# Mutating a minibinder against allergen Tha p 1

The target is allergen Tha p 1 from Thaumetopoea pityocampa.

Target sequence: GETYSDKYDTIDVNEVLQSERLLKGYVECLLDKGRCTPDGKELKDTLPDALEHECSKCTEKQKSGADTVIRHLVNKRPELWKELAVKYDPENIYQERYKDRLESVKEH

Starting binder sequence: SSEEERRRRRRRLLRIYFRMQRLINRIIERLVNGDDGDFGDDFDDFFGDDFGDDDFDDDDFDMDNQELRFMLSHLLKRRNVVLAELAALQ

Here is the predicted structure of the unmutated complex.
Amino acid sequence: GETYSDKYDTIDVNEVLQSERLLKGYVECLLDKGRCTPDGKELKDTLPDALEHECSKCTEKQKSGADTVIRHLVNKRPELWKELAVKYDPENIYQERYKDRLESVKEH
Amino acid sequence: SSEEERRRRRRRLLRIYFRMQRLINRIIERLVNGDDGDFGDDFDDFFGDDFGDDDFDDDDFDMDNQELRFMLSHLLKRRNVVLAELAALQ
């Protein structure tokens, strides 16, 4: 029954994705190449658990936001997707587990 | 103690609020007046990078008004989170 905190659920991920500066800041936080805002730190701390448990503790808005971010990174920023995958899925466990979903978000 | 923890959290939230407010004000000035003074430094400070006014950041020269408006909207939502947390501590 419990979910991750919904404190930041008012944030619209599309706004972050439309700002190169914000996106770069959050990605560098996640990659340990830059400092983190409080919400970025919370995302970084939560991400491994969410990957392991298929986002089962995510709110619906968090699931929708994650889908939007993944679609953007896979299709528009594959270099960033690759860097994040190397750090958070180095053994390719999660990409293999979610292979069909990841294939469905790719554009041709 | 619980009271000490609350005071520490309030101080941290106030620091975050003022850093956010400086960046918000800088974005507004740039949108209204075209002023690009300390924008890069305030952005670095917001992400927890407190290196002062001497930081070089040439990405600031490429931001258009649409990107600035997205950034402003995001920061205003983040500020609302901080304000709600401060209110809860009263």
């Amino acid at each position: 029954g419990e979910t991750y905190s919904d404190k930041y659920d008012t944030i619209d991920v599309n706004e972050v994705l439309q700002s190169e500066r914000l996106l770069k800041g959050y990605v560098e936080c996640l990659l340990d190449k830059g400092r983190c805002t409080p919400d970025g730190k919370e995302l970084k701390d939560t991400l491994p658990d969410a990957l392991e448990h298929e986002c089962s503790k995510c709110t619906e808005k968090q699931k929708s936001g994650a889908d939007t971010v993944i679609r953007h990174l896979v299709n528009k920023r594959p270099e960033l997707w690759k860097e994040l995958a190397v750090k958070y899925d180095p053994e390719n466990i999660y990409q293999e587990r979610y292979k069909d979903r990841l294939e469905s978000v790719k554009e041709h | 103690s619980s009271e000490e923890e609350r005071r520490r959290r309030r101080r941290r939230l106030l620091r975050i609020y003022f850093r956010m407010q400086r960046l918000i004000n800088r974005i507004i000035e740039r949108l209204v007046n075209g002023d690009d003074g300390d924008f890069g430094d305030d952005f670095d400070d917001f992400f927890g990078d407190d290196f002062g006014d001497d930081d070089f950041d040439d990405d600031d020269f490429d931001m258009d008004n649409q990107e600035l408006r997205f950034m402003l909207s995001h920061l205003l939502k983040r500020r609302n989170v901080v304000l709600a947390e401060l209110a809860a501590l009263q």

Every structure and effect described here comes from a computer model's assessment of the interface, not from measurement.

## E85→Q

Binder residue E85, on helix 3, rests against the target's K7 and forms a salt bridge with it. Glutamine, similar in shape but uncharged, is predicted to weaken binding. This variant cannot be placed reliably on the target, so lost charge pairing is only a possible explanation. The starting design remains the parent sequence.

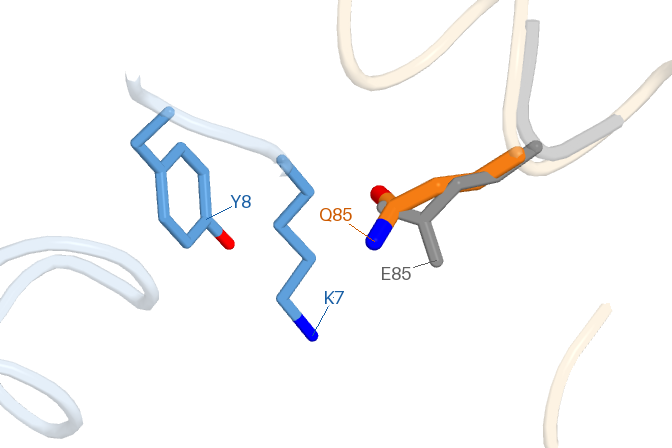
E85→Q, with the old side chain in gray, the new one in orange and target residues K7 and Y8 in blue. In every panel, a dashed line is a polar contact in that particular model; a bond that most other predictions lack is treated as absent in the text.

## G40→D

G40, on binder helix 2, only grazes the target's R21. With aspartate here, predicted binding is slightly improved. D40 forms a salt bridge with R21, probably the source of the gain, and the binder's D45 adds a backbone hydrogen bond to target R35. This variant becomes the parent sequence.

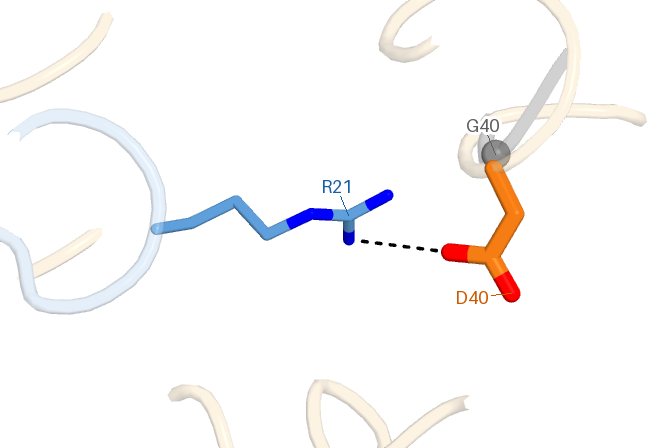
G40→D beside target residue R21.

## R78→L + E85→Q

On helix 3, R78 lies against target Y8, I11 and D39, forming a salt bridge with the last, while E85 pairs with target K7. The double mutation is predicted to strengthen binding and is carried forward.

L78 still contacts Y8 and D39, and Q85 hydrogen-bonds to Y8. Both salt bridges are therefore dispensable here, perhaps because uncharged side chains suit the surface around this tyrosine. E85→Q alone was unfavorable in the starting design, so context seems to matter, but no variant isolates the leucine's contribution.

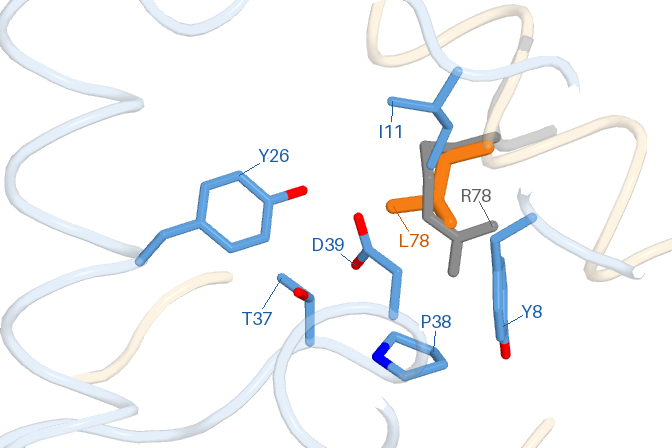
R78→L among target residues Y8, I11, Y26, T37, P38 and D39.

## F46→D + E67→K

F46, on helix 2, touches target T37. E67, on helix 3, hydrogen-bonds to target S19 and the backbone of E20 and R21. Together these mutations are expected to hurt badly, and neither is kept.

No dependable binding arrangement emerges. Glutamate can accept hydrogen bonds from backbone amides at the start of a target helix, which lysine cannot do, although losing the F46 ring may matter too.

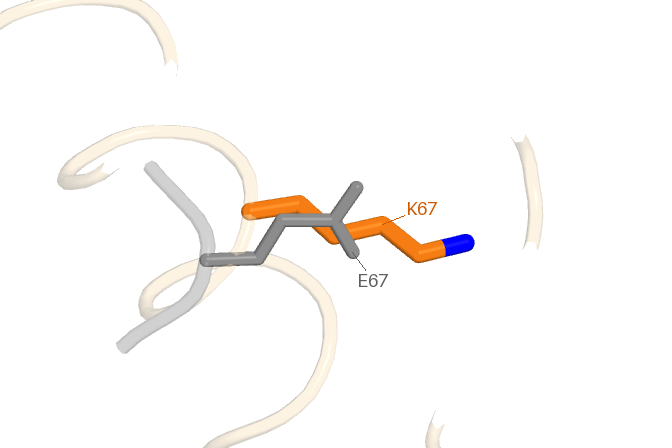
E67→K, with the old binder overlaid on the new pose and no target residue near enough to draw.

## F47→G + H74→N

F47, on helix 2, covers target L22, G25, Y26 and T37. H74, on helix 3, nestles among target I11, V16, L22 and Y26, with a hydrogen bond to Y26 and a backbone hydrogen bond to E15. Predicted binding is greatly reduced, so the parent sequence stands.

The binder's placement becomes uncertain. Shrinking both rings plausibly uncovers the largely nonpolar patch around L22 and Y26.

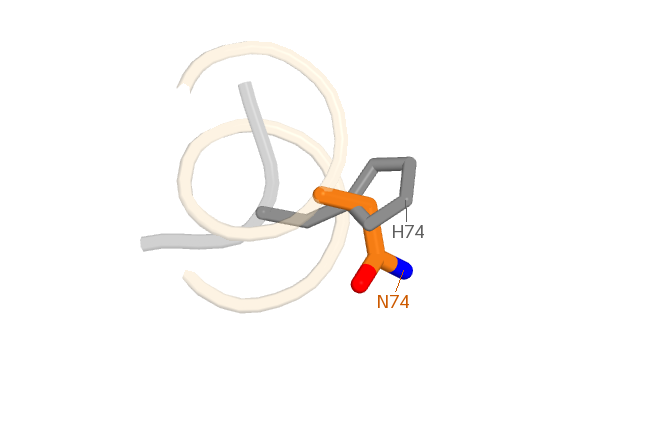
H74→N, with the old binder superimposed on the new pose and no target residue within drawing range.

## I16→R + D40→G

I16, on helix 1, contacts target P38, and binder D40 pairs with target R21. The combination is predicted to be deleterious and is dropped.

R16 hydrogen-bonds to the backbone of target C36 but presses against the positively charged R35, while G40 gives up the salt bridge. The earlier result at position 40 suggests that the reversion costs something, and repulsion between the arginines may add to it.

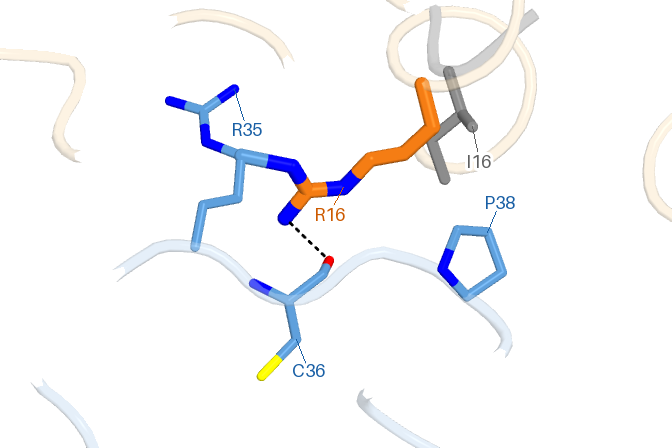
I16→R near target residues R35, C36 and P38.

## L76→I

L76, on helix 3, has no consistent contact with the target. Its isomer isoleucine leaves predicted binding essentially unchanged, and the parent sequence is retained. I76 also stays clear of the target, and the contacts gained and lost elsewhere have no evident net effect.

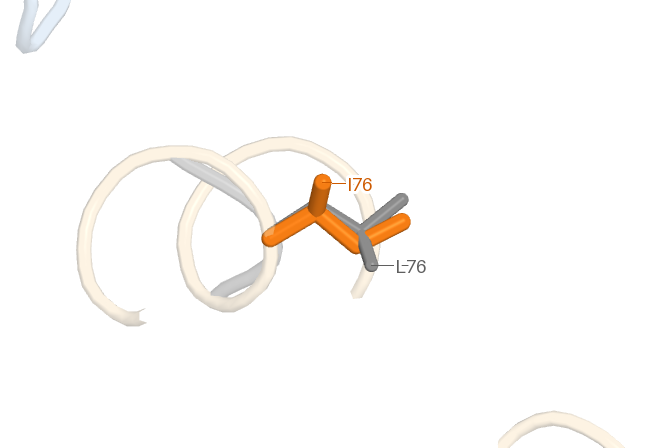
L76→I, with no target residue close enough to show.

## M63→V + L76→I

M63, in a binder loop, just brushes target R21, while L76 makes no lasting contact. This pair is expected to help slightly, and both mutations enter the parent sequence.

V63 now sits against R21, and binder M71 loses its contact with that arginine. Since L76→I alone was neutral, valine is the likelier contributor, perhaps fitting the hydrocarbon stem of R21 better than flexible methionine does.

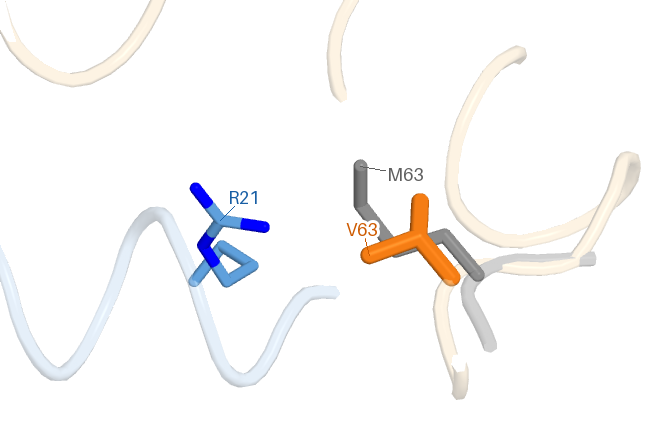
M63→V next to target residue R21.

## F47→D + L78→Q

Binder F47 covers the target patch around L22 and Y26, and L78 touches target Y8 and D39. These polar replacements are predicted to weaken binding sharply and are discarded.

Q78 hydrogen-bonds to target Y26 and D39, but D47 finds no stable partner. The binder shifts, and its D40 and F43 lose their hold on target R21. The new hydrogen bonds apparently cannot repay those losses.

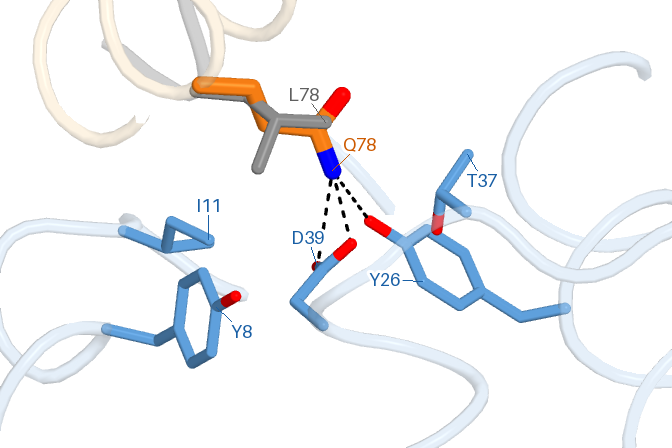
L78→Q among target residues Y8, I11, Y26, T37 and D39.

## F43→E + F56→Y

F43, on helix 2, leans on target R21 and L22, and the binder's loop residue F56 meets target K24. The variant is predicted to be strongly deleterious and is set aside.

It yields no trustworthy pose to inspect. Placing a charge beside nonpolar L22 is chemically more drastic than adding a hydroxyl to F56, but either mutation could be responsible.

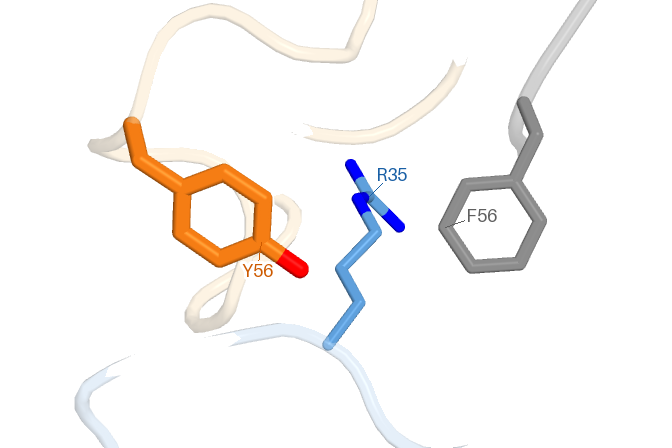
F56→Y and target residue R35, with the old binder overlaid on the new pose.

## F43→W + F47→N

Both binder phenylalanines touch target L22, with F43 also reaching R21 and F47 reaching G25, Y26 and T37. Predicted binding is about unchanged, so the parent sequence stays.

W43 preserves the contacts of F43. N47 leaves the nonpolar patch, hydrogen-bonding to target E28 and, backbone to backbone, to R35. A ring at position 47 is thus not indispensable: these bonds, the larger tryptophan or both may compensate.

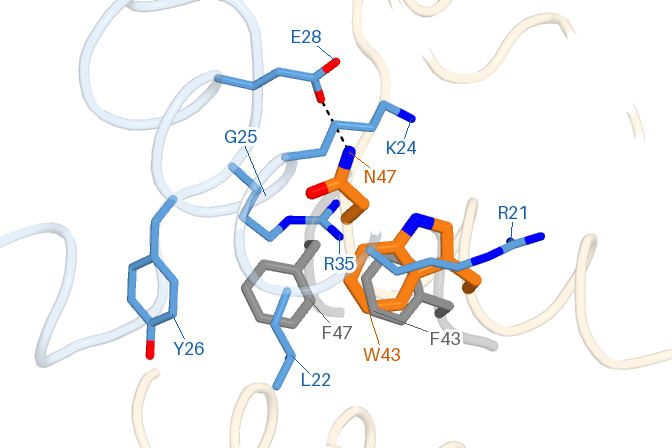
F43→W + F47→N with target residues R21, L22, K24, G25, Y26, E28 and R35.

## G52→D

G52 lies in a binder loop without a regular target partner. Aspartate is predicted to be neutral and is not adopted. D52 gains no partner either. The binder's D53 and D55 form salt bridges with target K33, but its F47 loses target Y26 and its V63 loses target R21, changes that may cancel.

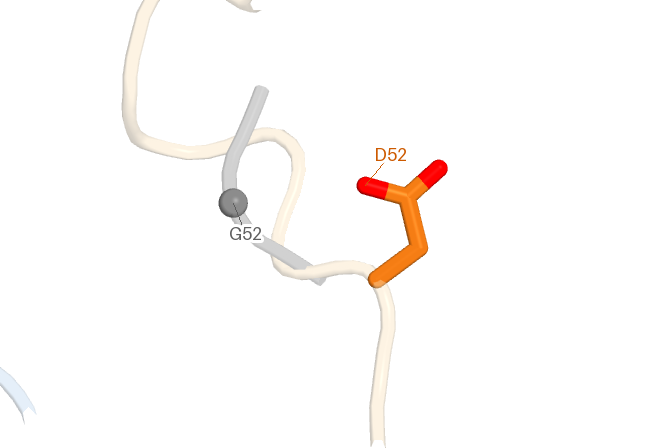
G52→D, with the old binder laid over the new pose and no target residue near enough to show.

## G48→W + H74→L

Binder loop residue G48 skims target R35, while H74 combines nonpolar contacts with hydrogen bonds to target E15 and Y26. The mutations are expected to hurt severely and are not kept.

W48 settles on target L22, G25, Y26 and T37, the surface F47 covers in the parent sequence. L74 retains much of the packing but neither hydrogen bond, and the binder shifts. Competition for the patch and lost polar anchoring are both plausible causes.

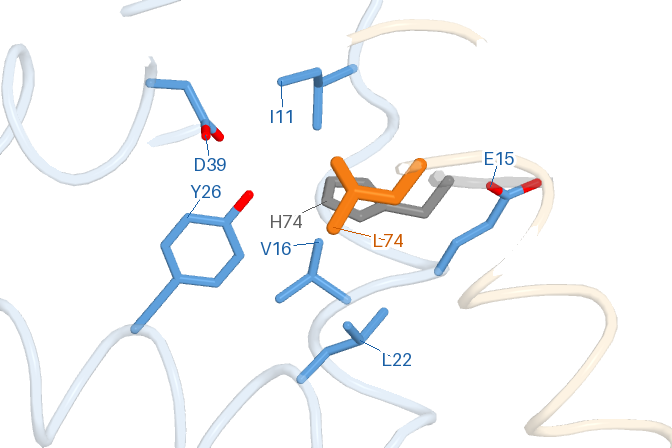
H74→L among target residues I11, E15, V16, L22, Y26 and D39.

## R19→W + F47→E

R19, on helix 1, sits near the like-charged target R35, and F47 occupies the target's L22 and Y26 patch. Predicted binding is much reduced, leaving the parent sequence in place.

W19 makes no persistent contact, E47 touches target C36 instead of the patch, and binder D40 loses its salt bridge. A carboxylate probably suits the patch poorly, though the tryptophan's share is unknown.

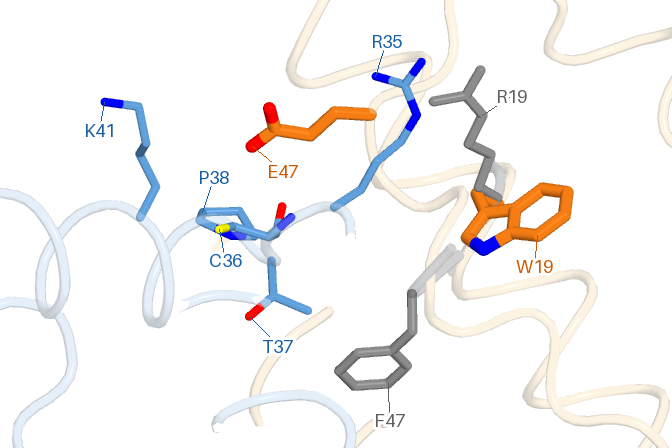
R19→W + F47→E with target residues R35, C36, T37, P38 and K41, the old binder overlaid on the new pose.

## The final design and what the target favors

The best design carries G40→D + M63→V + L76→I + R78→L + E85→Q. Its predicted binding is far better than the starting design's, and its modelled interface is moderately confident.

Final sequence: SSEEERRRRRRRLLRIYFRMQRLINRIIERLVNGDDGDFDDDFDDFFGDDFGDDDFDDDDFDVDNQELRFMLSHLIKLRNVVLAQLAALQ

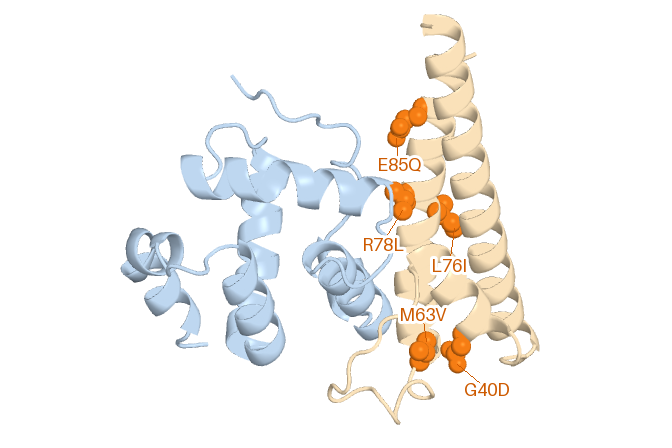
The final complex, with the target in pale blue, the binder in pale orange and side chains that differ from the start as orange spheres.

The predictions favor an interface carried by binder helices 2 and 3. Around target L22 and Y26, they favor an aromatic residue at 43, phenylalanine at 47 and a histidine at 74 that both packs and hydrogen-bonds. Asparagine at 47 is tolerated alongside W43. Near target R21, they favor aspartate at 40, valine at 63 and glutamate at 67, and near target Y8, the uncharged pairing of L78 and Q85.

They disfavor acidic residues at binder positions 43, 46 and 47, positive charge at 16 or 67, tryptophan at 48, and asparagine or leucine at 74. These cautions all rest on paired mutations, so the blame for any single position remains an inference.